A glutamate on one strand of the target sits amid a tyrosine, an arginine and a lysine from the starting binder. The target is a bacterial ADP-ribosyl-(dinitrogen reductase) hydrolase, possibly a single domain of it, and the binder is a nanobody, numbered sequentially along its chain.

Target: MYIQGATIKVKLNNLIISNRILLKLKSKHNVDVNEIEECFLNRTKGLLIDTRLNHKTTPPTYWFISSTNVGRELKIVYIELPDGRYEIKSAYAPNPTEVRIYAQYA

Starting nanobody: QVQLVETGGGLVQAGGSLRLSCAASGSTSGIYRMGWFRQAPGKEREFVATIFLLVDITYYADSVKGRFTISRDNGKNMVYLQMHSLKPEDTAIYYCAAKTLWPGRGRSLGFYWGQGTQVTVSS

The predicted pose of the binder on its target:
Amino acid sequence: MYIQGATIKVKLNNLIISNRILLKLKSKHNVDVNEIEECFLNRTKGLLIDTRLNHKTTPPTYWFISSTNVGRELKIVYIELPDGRYEIKSAYAPNPTEVRIYAQYA
Amino acid sequence: QVQLVETGGGLVQAGGSLRLSCAASGSTSGIYRMGWFRQAPGKEREFVATIFLLVDITYYADSVKGRFTISRDNGKNMVYLQMHSLKPEDTAIYYCAAKTLWPGRGRSLGFYWGQGTQVTVSS
Repeated sequence: MYIQGATIKVKLNNLIISNRILLKLKSKHNVDVNEIEECFLNRTKGLLIDTRLNHKTTPPTYWFISSTNVGRELKIVYIELPDGRYEIKSAYAPNPTEVRIYAQYA
Repeated sequence: QVQLVETGGGLVQAGGSLRLSCAASGSTSGIYRMGWFRQAPGKEREFVATIFLLVDITYYADSVKGRFTISRDNGKNMVYLQMHSLKPEDTAIYYCAAKTLWPGRGRSLGFYWGQGTQVTVSS
């Protein structure tokens, strides 16, 4: 539902999630697309670069930690495409080390 | 709050060259990506070129590879698009675009956009 009641729910059209990733995120991490959208909208700190996969032909991979509207903390990993779209690679609850790294460096 | 202003557009004959400039102002410290898009009459806005500032990596649309070069001036928050071998199909309004690390209040996840500069390539 993209529109309900007195509230208009804006769908993010810049996110790309393959069917394989969508099924993995639901089955392995119990993460839905709306939670990923909320994390993008709720982000208050910066982005960190995952340079392991960023070679000459691969667009940069970024990650951040944010919360869903009900407070679930998630780490979001995505490729930022040349045209500005976000290709989701992963989303899951971060471990304490990842939380510390993000708080310190983001 | 980032403002982008494009300059350098104009009328040029096919085979000619132009250099577009984009000046960023306002809260510029968080800009991590700048680039160029264009929109021809009756068409959707399309990607032209981008530079990821933190890693200094550039990308180009296939239609402009080898003819266009994006570059930057670190000291002035300036991005340039050098265009060579211009064709009539390059005729469009060219928009500078930027993304920032820090989401602003009410800011979408998309680009900040300039007002655009017209490039017209006559045959």

Every structure and change in binding here is computed, not measured. Each candidate is made from the incumbent, the best design so far, and compared with it. Edited residues always belong to the binder, and the residues they touch belong to the target.

Do Arg33Met, Leu101Trp and Leu109Phe improve predicted binding, or are they a liability? Arg33 in CDR1 forms a salt bridge with that glutamate, target Glu80. In CDR3, Leu101 rests against Leu47, and Leu109 against Leu12, Phe40 and Tyr86. They are a liability, and the starting design stays. Met33 still touches Glu80 but cannot pair with its charge, Trp101 leaves Leu47, and Phe109 trades Leu12 for Val10. The lost salt bridge is one plausible cause.

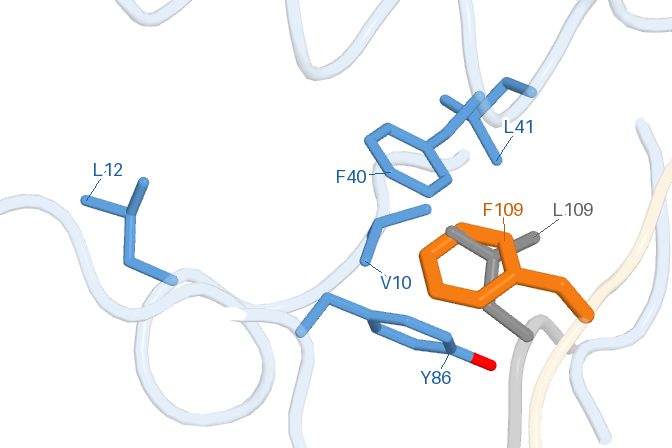
Leu109Phe near target Val10, Leu12, Phe40 and Tyr86, with the old side chain gray, the new one orange and target residues blue. Dashes in these pictures mark polar contacts in a single prediction; the text counts only contacts that most of the models share.

How would you classify Lys99His, Leu101His and Leu109Phe: enhancing, neutral or detrimental? Besides those same leucines, this replaces CDR3's Lys99, which pairs with Glu80 and hydrogen-bonds to Tyr86 and the Gly84 backbone. Strongly detrimental to predicted affinity. No reliable complex emerges, perhaps because histidine, shorter and mostly uncharged, cannot stand in for lysine.

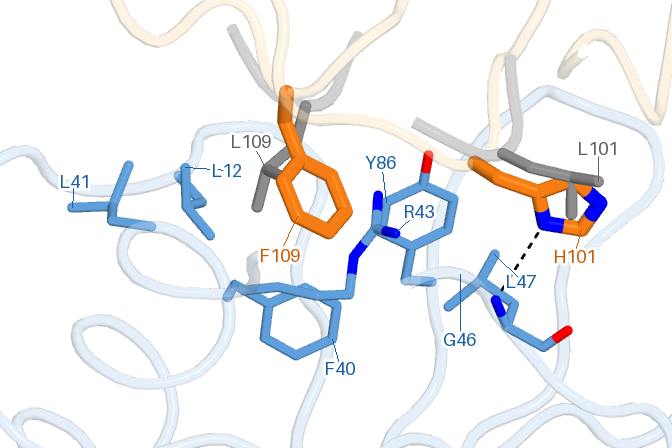
Leu109Phe and Leu101His beside target Phe40, Arg43, Leu47 and Tyr86.

What would you expect from Leu101Ile and Trp102Ile, where the leucine touches Leu47 and the tryptophan covers Lys45 and Gly46? Weaker binding is predicted. Ile101 keeps Leu47 and adds Gly46, while Ile102 reaches only Lys45, suggesting that this target loop misses the broad indole ring.

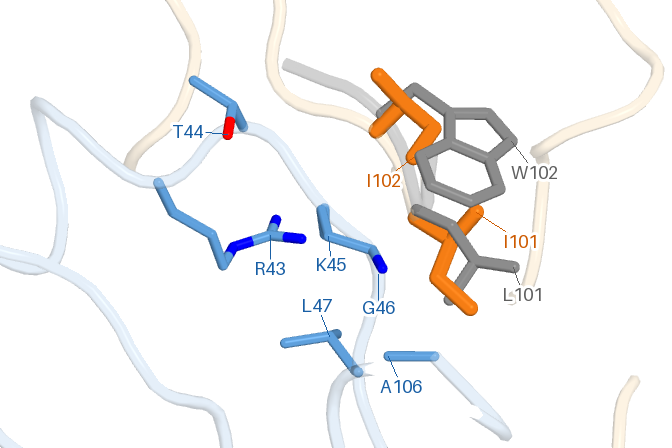
Leu101Ile and Trp102Ile along target Lys45, Gly46 and Leu47.

Do Tyr32Trp and Phe52Gln help or hurt? Tyr32 in CDR1 lies against Leu47 and Tyr62 and hydrogen-bonds to Glu80, while Phe52 in CDR2 meets Pro60, Tyr62 and Glu80. They hurt predicted binding badly, leaving the nanobody's placement uncertain. Tryptophan lacks the tyrosine hydroxyl, and glutamine brings a polar amide to a largely nonpolar patch; either could be responsible.

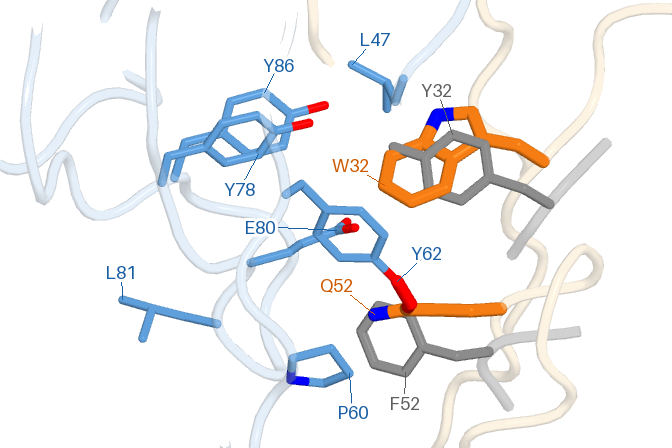
Tyr32Trp and Phe52Gln around target Leu47, Pro60, Tyr62 and Glu80.

Is Phe52Leu with Leu109Pro enhancing, neutral or detrimental, given Phe52's reach from Pro60 to Glu80 and Leu109's seat on Leu12, Phe40 and Tyr86? Severely detrimental to modelled affinity. Leu52 retains only Pro60, and Pro109 lets go of Leu12. Proline's shorter reach or its constraint on the backbone may explain it.

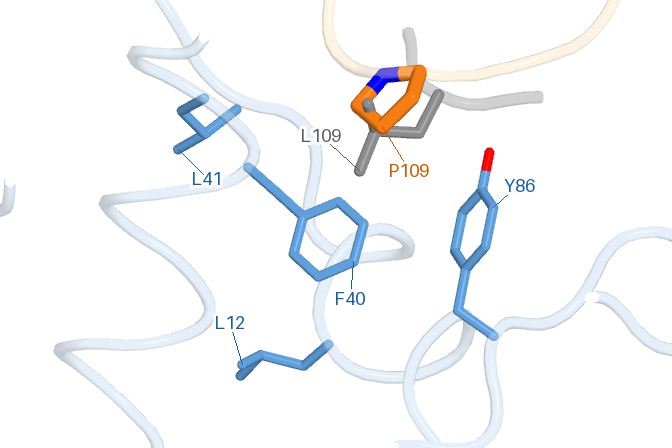
Leu109Pro facing target Leu12, Phe40 and Tyr86.

What, if anything, should Arg33Ile and Lys99Ser do, replacing both charged partners of Glu80? They are predicted to weaken binding greatly, and no dependable pose results. Neither replacement is positive or long, so the carboxylate probably goes uncompensated and the nearby target backbone loses its hydrogen bonds.

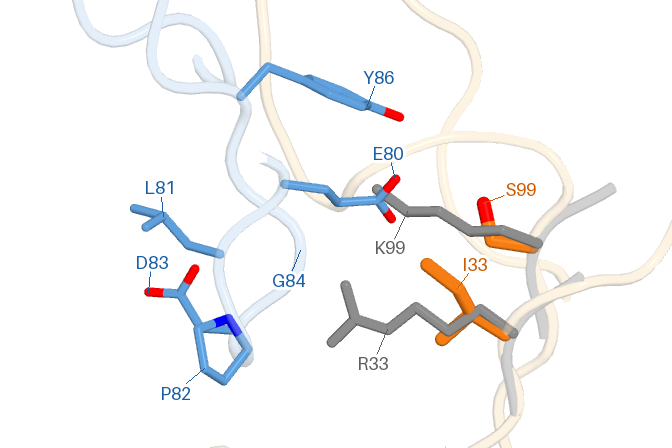
Arg33Ile and Lys99Ser, laid onto the earlier design's pose, near target Glu80, Gly84 and Tyr86.

Are Phe52Leu and Leu101Ile together an improvement or a liability? Again Phe52 starts against Pro60, Tyr62 and Glu80, and Leu101 against Leu47. They improve predicted binding, and both enter the new incumbent. Leu52 touches only Pro60, but Ile101 keeps its packing and adds a backbone-to-backbone hydrogen bond with Leu47, which may anchor CDR3 more firmly. Each edit has already appeared in a losing candidate, so the accompanying changes matter.

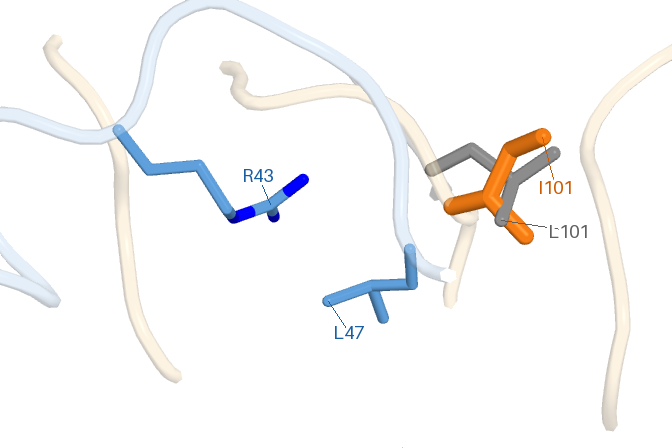
Leu101Ile next to target Arg43 and Leu47.

Where do Ile57Leu, Lys99Phe and Ile101Leu fall: enhancing, neutral or detrimental? Ile57 in CDR2 grazes His55 and Thr58, Lys99 pairs with Glu80, and Ile101 holds Leu47. Sharply detrimental in the prediction, with no trustworthy arrangement of the chains. Phenylalanine can make none of lysine's polar bonds, which makes it the likeliest culprit.

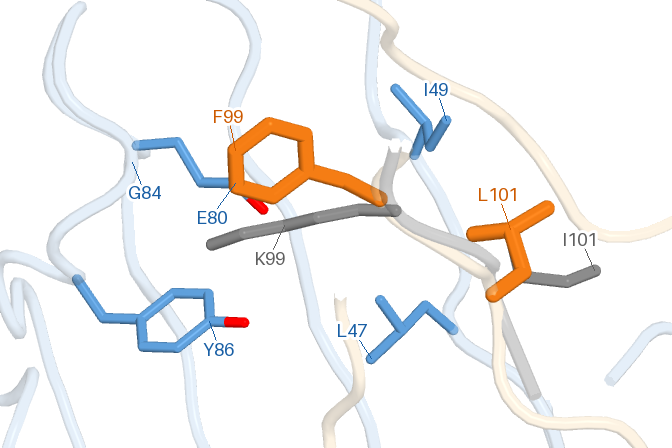
Ile101Leu and Lys99Phe, laid onto the earlier design's pose, near target Leu47, Glu80 and Tyr86.

What do you anticipate from Arg33Tyr and Ile101Trp? Arg33 bonds to Glu80 and the backbones of Leu81 and Pro82, and Ile101 to the backbones of Arg43 and Leu47. Computed binding weakens. Tyr33 keeps only the Pro82 bond, and Trp101 touches Leu47 without pairing with its backbone. Aromatic bulk apparently does not repay the missing polar bonds.

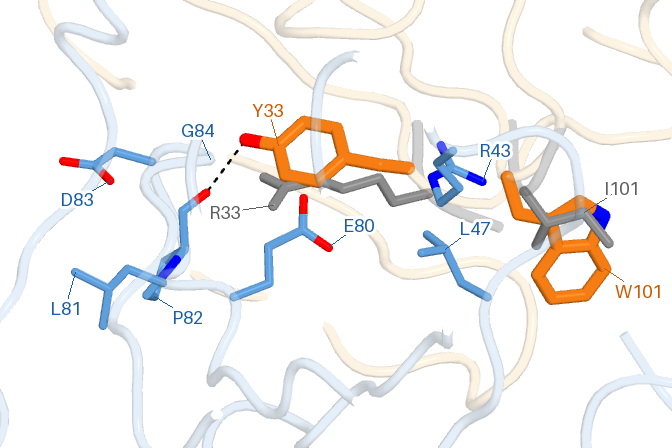
Ile101Trp and Arg33Tyr with target Leu47, Glu80 and Pro82.

Do Tyr32Ser, Arg107Thr and Leu109Gly add up to a gain or a loss? Tyr32 bonds to Glu80, Arg107 in CDR3 brushes Phe40 and Leu41, and Leu109 sits among Leu12, Phe40 and Tyr86. A large predicted loss. The complex is too uncertain to read, but serine and glycine presumably strip packing surface from two separate patches.

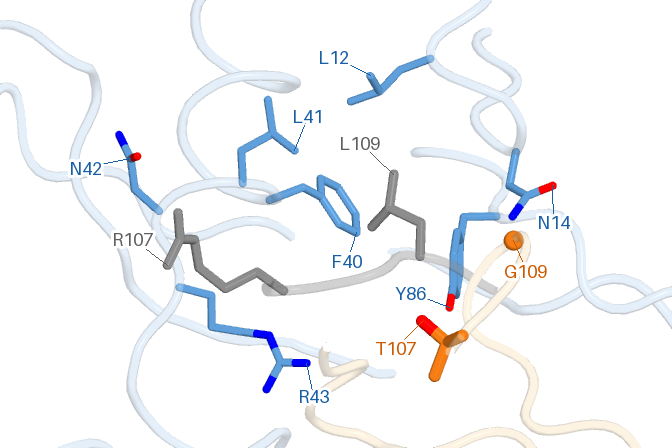
Leu109Gly and Arg107Thr, laid onto the earlier design's pose, by target Leu12, Phe40 and Leu41.

Would you call Arg107Asn, Ser108Pro and Phe111Val enhancing, neutral or detrimental? In this stretch of CDR3, Arg107 skims Phe40 and Leu41, Ser108 has no regular partner, and Phe111 leans on Asp83 and Gly84. Enhancing for predicted affinity, and this candidate becomes the incumbent. Pro108 now meets Leu41, while Asn107 makes no lasting contact and Val111 just grazes Tyr86. Binder Leu109 loses its backbone bond to Tyr86. Proline may both stiffen the loop and add nonpolar contact, though its contribution is not isolated.

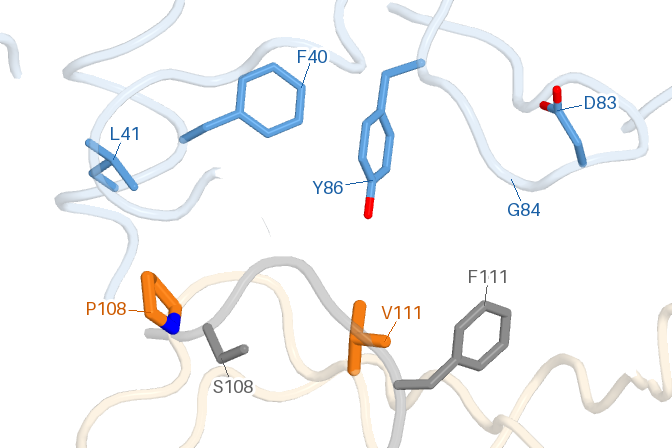
Phe111Val and Ser108Pro near target Leu41, Asp83, Gly84 and Tyr86.

What should follow from Ile101Phe, Trp102Leu and Pro103Ala? Ile101 lies on Leu47, Trp102 now on Gly46 and Ala106, and Pro103 on Arg43 and Thr44. Binding is expected to weaken. Phe101 keeps the backbone bonds and reaches Ile49 and Tyr62 as well, and Ala103 preserves proline's partners. Leu102, however, scarcely meets the target, so the missing tryptophan again looks costly.

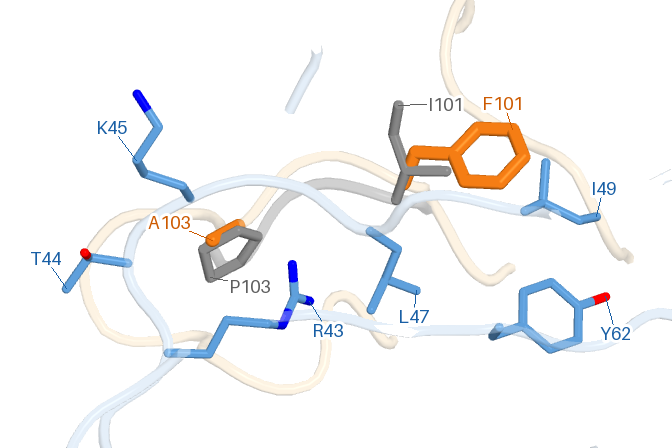
Ile101Phe and Pro103Ala among target Arg43, Thr44, Leu47, Ile49 and Tyr62.

Are Arg33Phe, Val55Trp and Leu109Val an asset or a liability? Arg33 pairs with Glu80, Val55 in CDR2 rests on Thr51, and Leu109 on Leu12 and Phe40. A serious liability for modelled binding, and the nanobody shifts position. Trp55 spreads over Ile49, His55 and Pro60, but Phe33 meets Glu80 without a salt bridge and Val109 only skims its patch. Those losses likely outweigh the added surface.

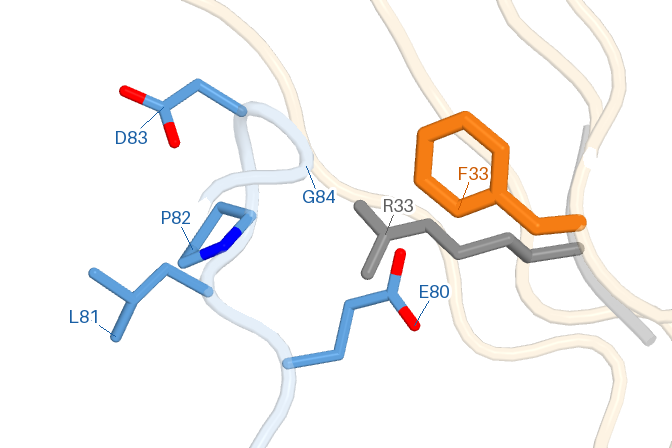
Arg33Phe beside target Glu80, Pro82 and Gly84.

Is the combination of Tyr32Arg, Ile57Gln and Trp102Asn enhancing, neutral or detrimental? Tyr32 now nestles among Leu47, Ile49, Tyr62 and Glu80, Ile57 brushes Lys56 and Thr58, and Trp102 covers Gly46 and Ala106. Detrimental to computed affinity. Arg32 gains a salt bridge to Glu80, and Gln57 and Asn102 bond to the backbones of His55 and Gly46 respectively. Yet aromatic packing disappears and binder Ile101 loses its hold on Leu47, which probably costs more than the new polar bonds return.

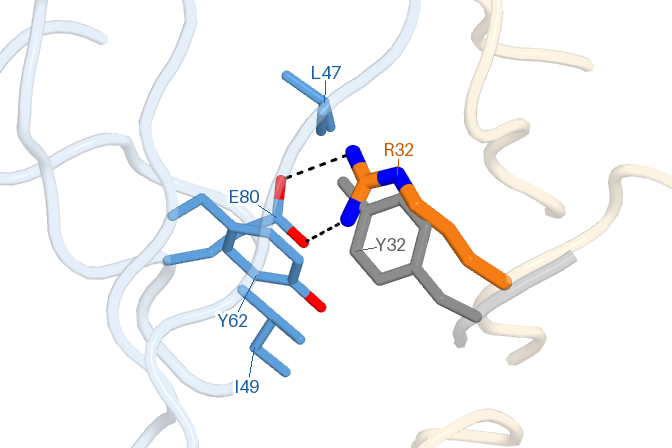
Tyr32Arg among target Leu47, Ile49, Tyr62 and Glu80.

What would you expect of Arg33His, Ile101Tyr and Gly106Val? Arg33 holds Glu80, Ile101 lies along Leu47, and Gly106 in CDR3 has no consistent partner. Much weaker binding is predicted, with no settled pose to inspect. Histidine is probably a poor substitute for arginine's charge and reach, and valine may restrict a bend that glycine allows.

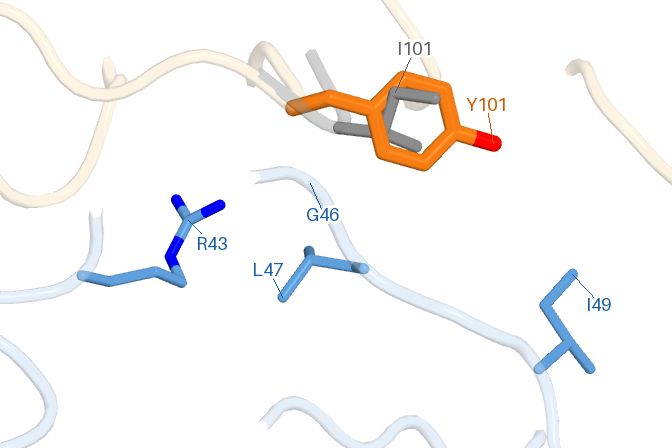
Ile101Tyr near target Arg43, Gly46, Leu47 and Ile49.

Do Leu52Arg and Leu54Phe help or hinder, when these CDR2 leucines rest on Pro60 and Ile49 respectively? They greatly hinder predicted binding, and the chains find no reliable fit. A charge against nonpolar Pro60 is plausibly unwelcome, and the larger ring may crowd Ile49.

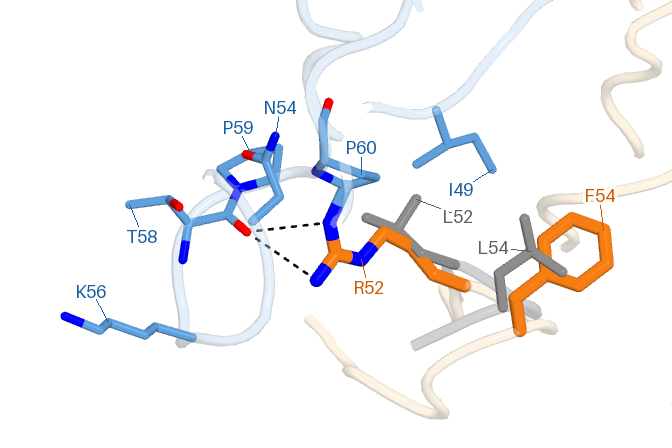
Leu52Arg and Leu54Phe facing target Ile49, Pro59 and Pro60.

How would you classify Trp102Leu, Asn107Gly and Pro108Ser? Trp102 covers Gly46 and Ala106, Asn107 stays mostly clear of the target, and Pro108 touches Leu41. Strongly detrimental to modelled affinity. The new contacts cannot be read with confidence, but losing the indole while loosening the loop with glycine and serine could unseat CDR3.

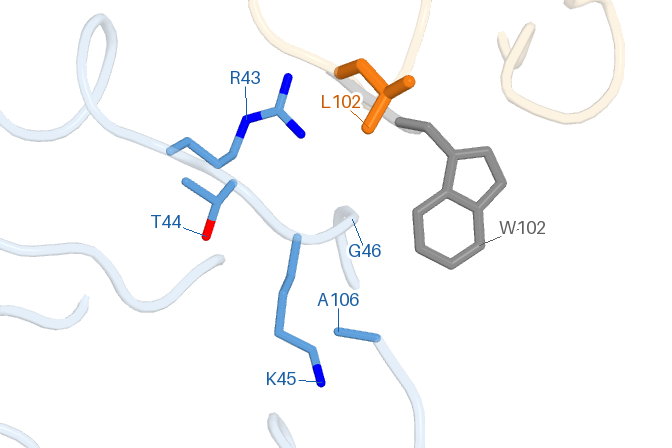
Trp102Leu by target Lys45, Gly46 and Ala106.

What, if anything, do you foresee from Thr50Ile, Asn107Asp and Leu109Ile? Thr50 in CDR2 grazes Pro82, Asn107 has no fixed partner, and Leu109 fits against Leu12 and Phe40. Predicted binding falls steeply. The placement is uncertain, so contacts do not explain why such modest edits cost so much. Altered branching at 109, extra bulk at 50 or the new negative charge might each contribute.

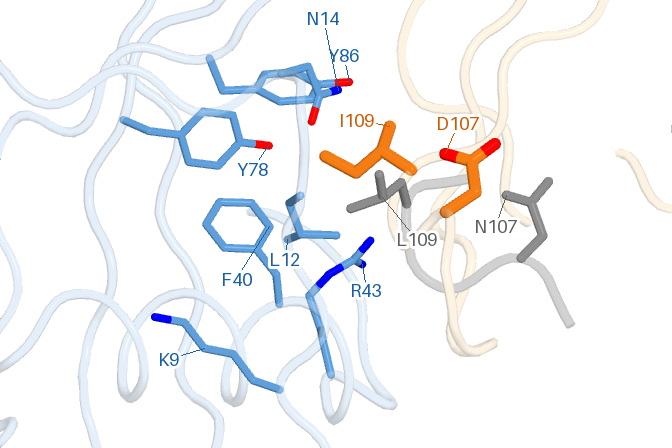
Leu109Ile and Asn107Asp near target Leu12, Phe40, Arg43 and Tyr86.

Do Tyr32Ile and Leu52Phe improve binding, or are they a liability? Tyr32 spans Leu47, Ile49 and Tyr62 while bonding to Glu80, and Leu52 touches Pro60. A major liability in the prediction. Phe52 regains contact with Glu80, but Ile32 keeps only Tyr62, and binder Lys99 loses its bond to the Gly84 backbone. Since the starting design accommodates Phe52, the missing tyrosine is the likelier cause.

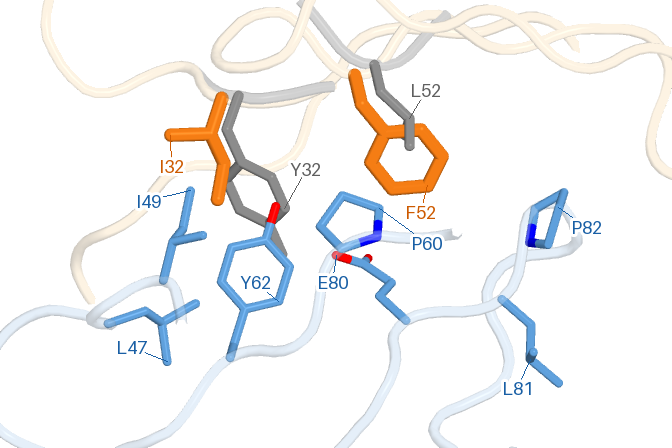
Tyr32Ile and Leu52Phe around target Leu47, Pro60, Tyr62 and Glu80.

The best design overall carries Phe52Leu, Leu101Ile, Arg107Asn, Ser108Pro and Phe111Val. It is predicted to bind far better than the starting nanobody, and its interface is modelled with confidence.

Final nanobody: QVQLVETGGGLVQAGGSLRLSCAASGSTSGIYRMGWFRQAPGKEREFVATILLLVDITYYADSVKGRFTISRDNGKNMVYLQMHSLKPEDTAIYYCAAKTIWPGRGNPLGVYWGQGTQVTVSS

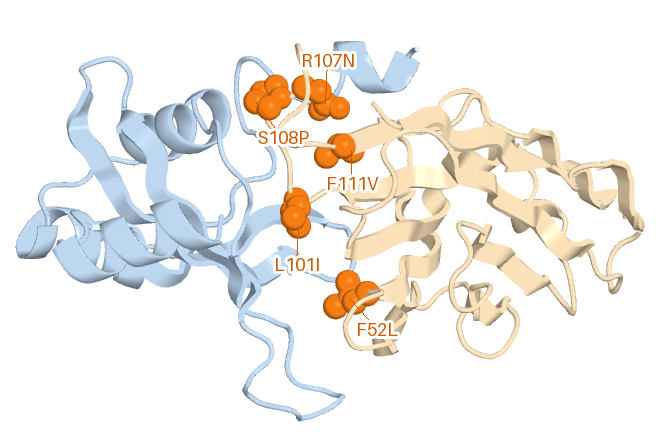
The whole final complex, with the target pale blue, the binder pale orange and the side chains that differ from the start as orange spheres.

So what does this target want from a binder? The predictions favor surrounding target Glu80 with long, positive side chains, Arg33 and Lys99, and with Tyr32, whose hydroxyl bonds to the carboxylate while its ring covers target Leu47, Ile49 and Tyr62. Around that center they favor well-fitted nonpolar residues: leucines at 52 and 54 against target Pro60 and Ile49, Ile101 along target Leu47, a broad Trp102 over target Gly46, Pro108 on target Leu41, and Leu109 against target Leu12 and Phe40.

They disfavor candidates that remove either positive charge, replace the rings at 32 or 102, put a polar side chain at 52, or reshape Leu109. Because the edits come in groups, these preferences are inferences, but added bulk or new polar bonds elsewhere repeatedly fail to make up for such losses.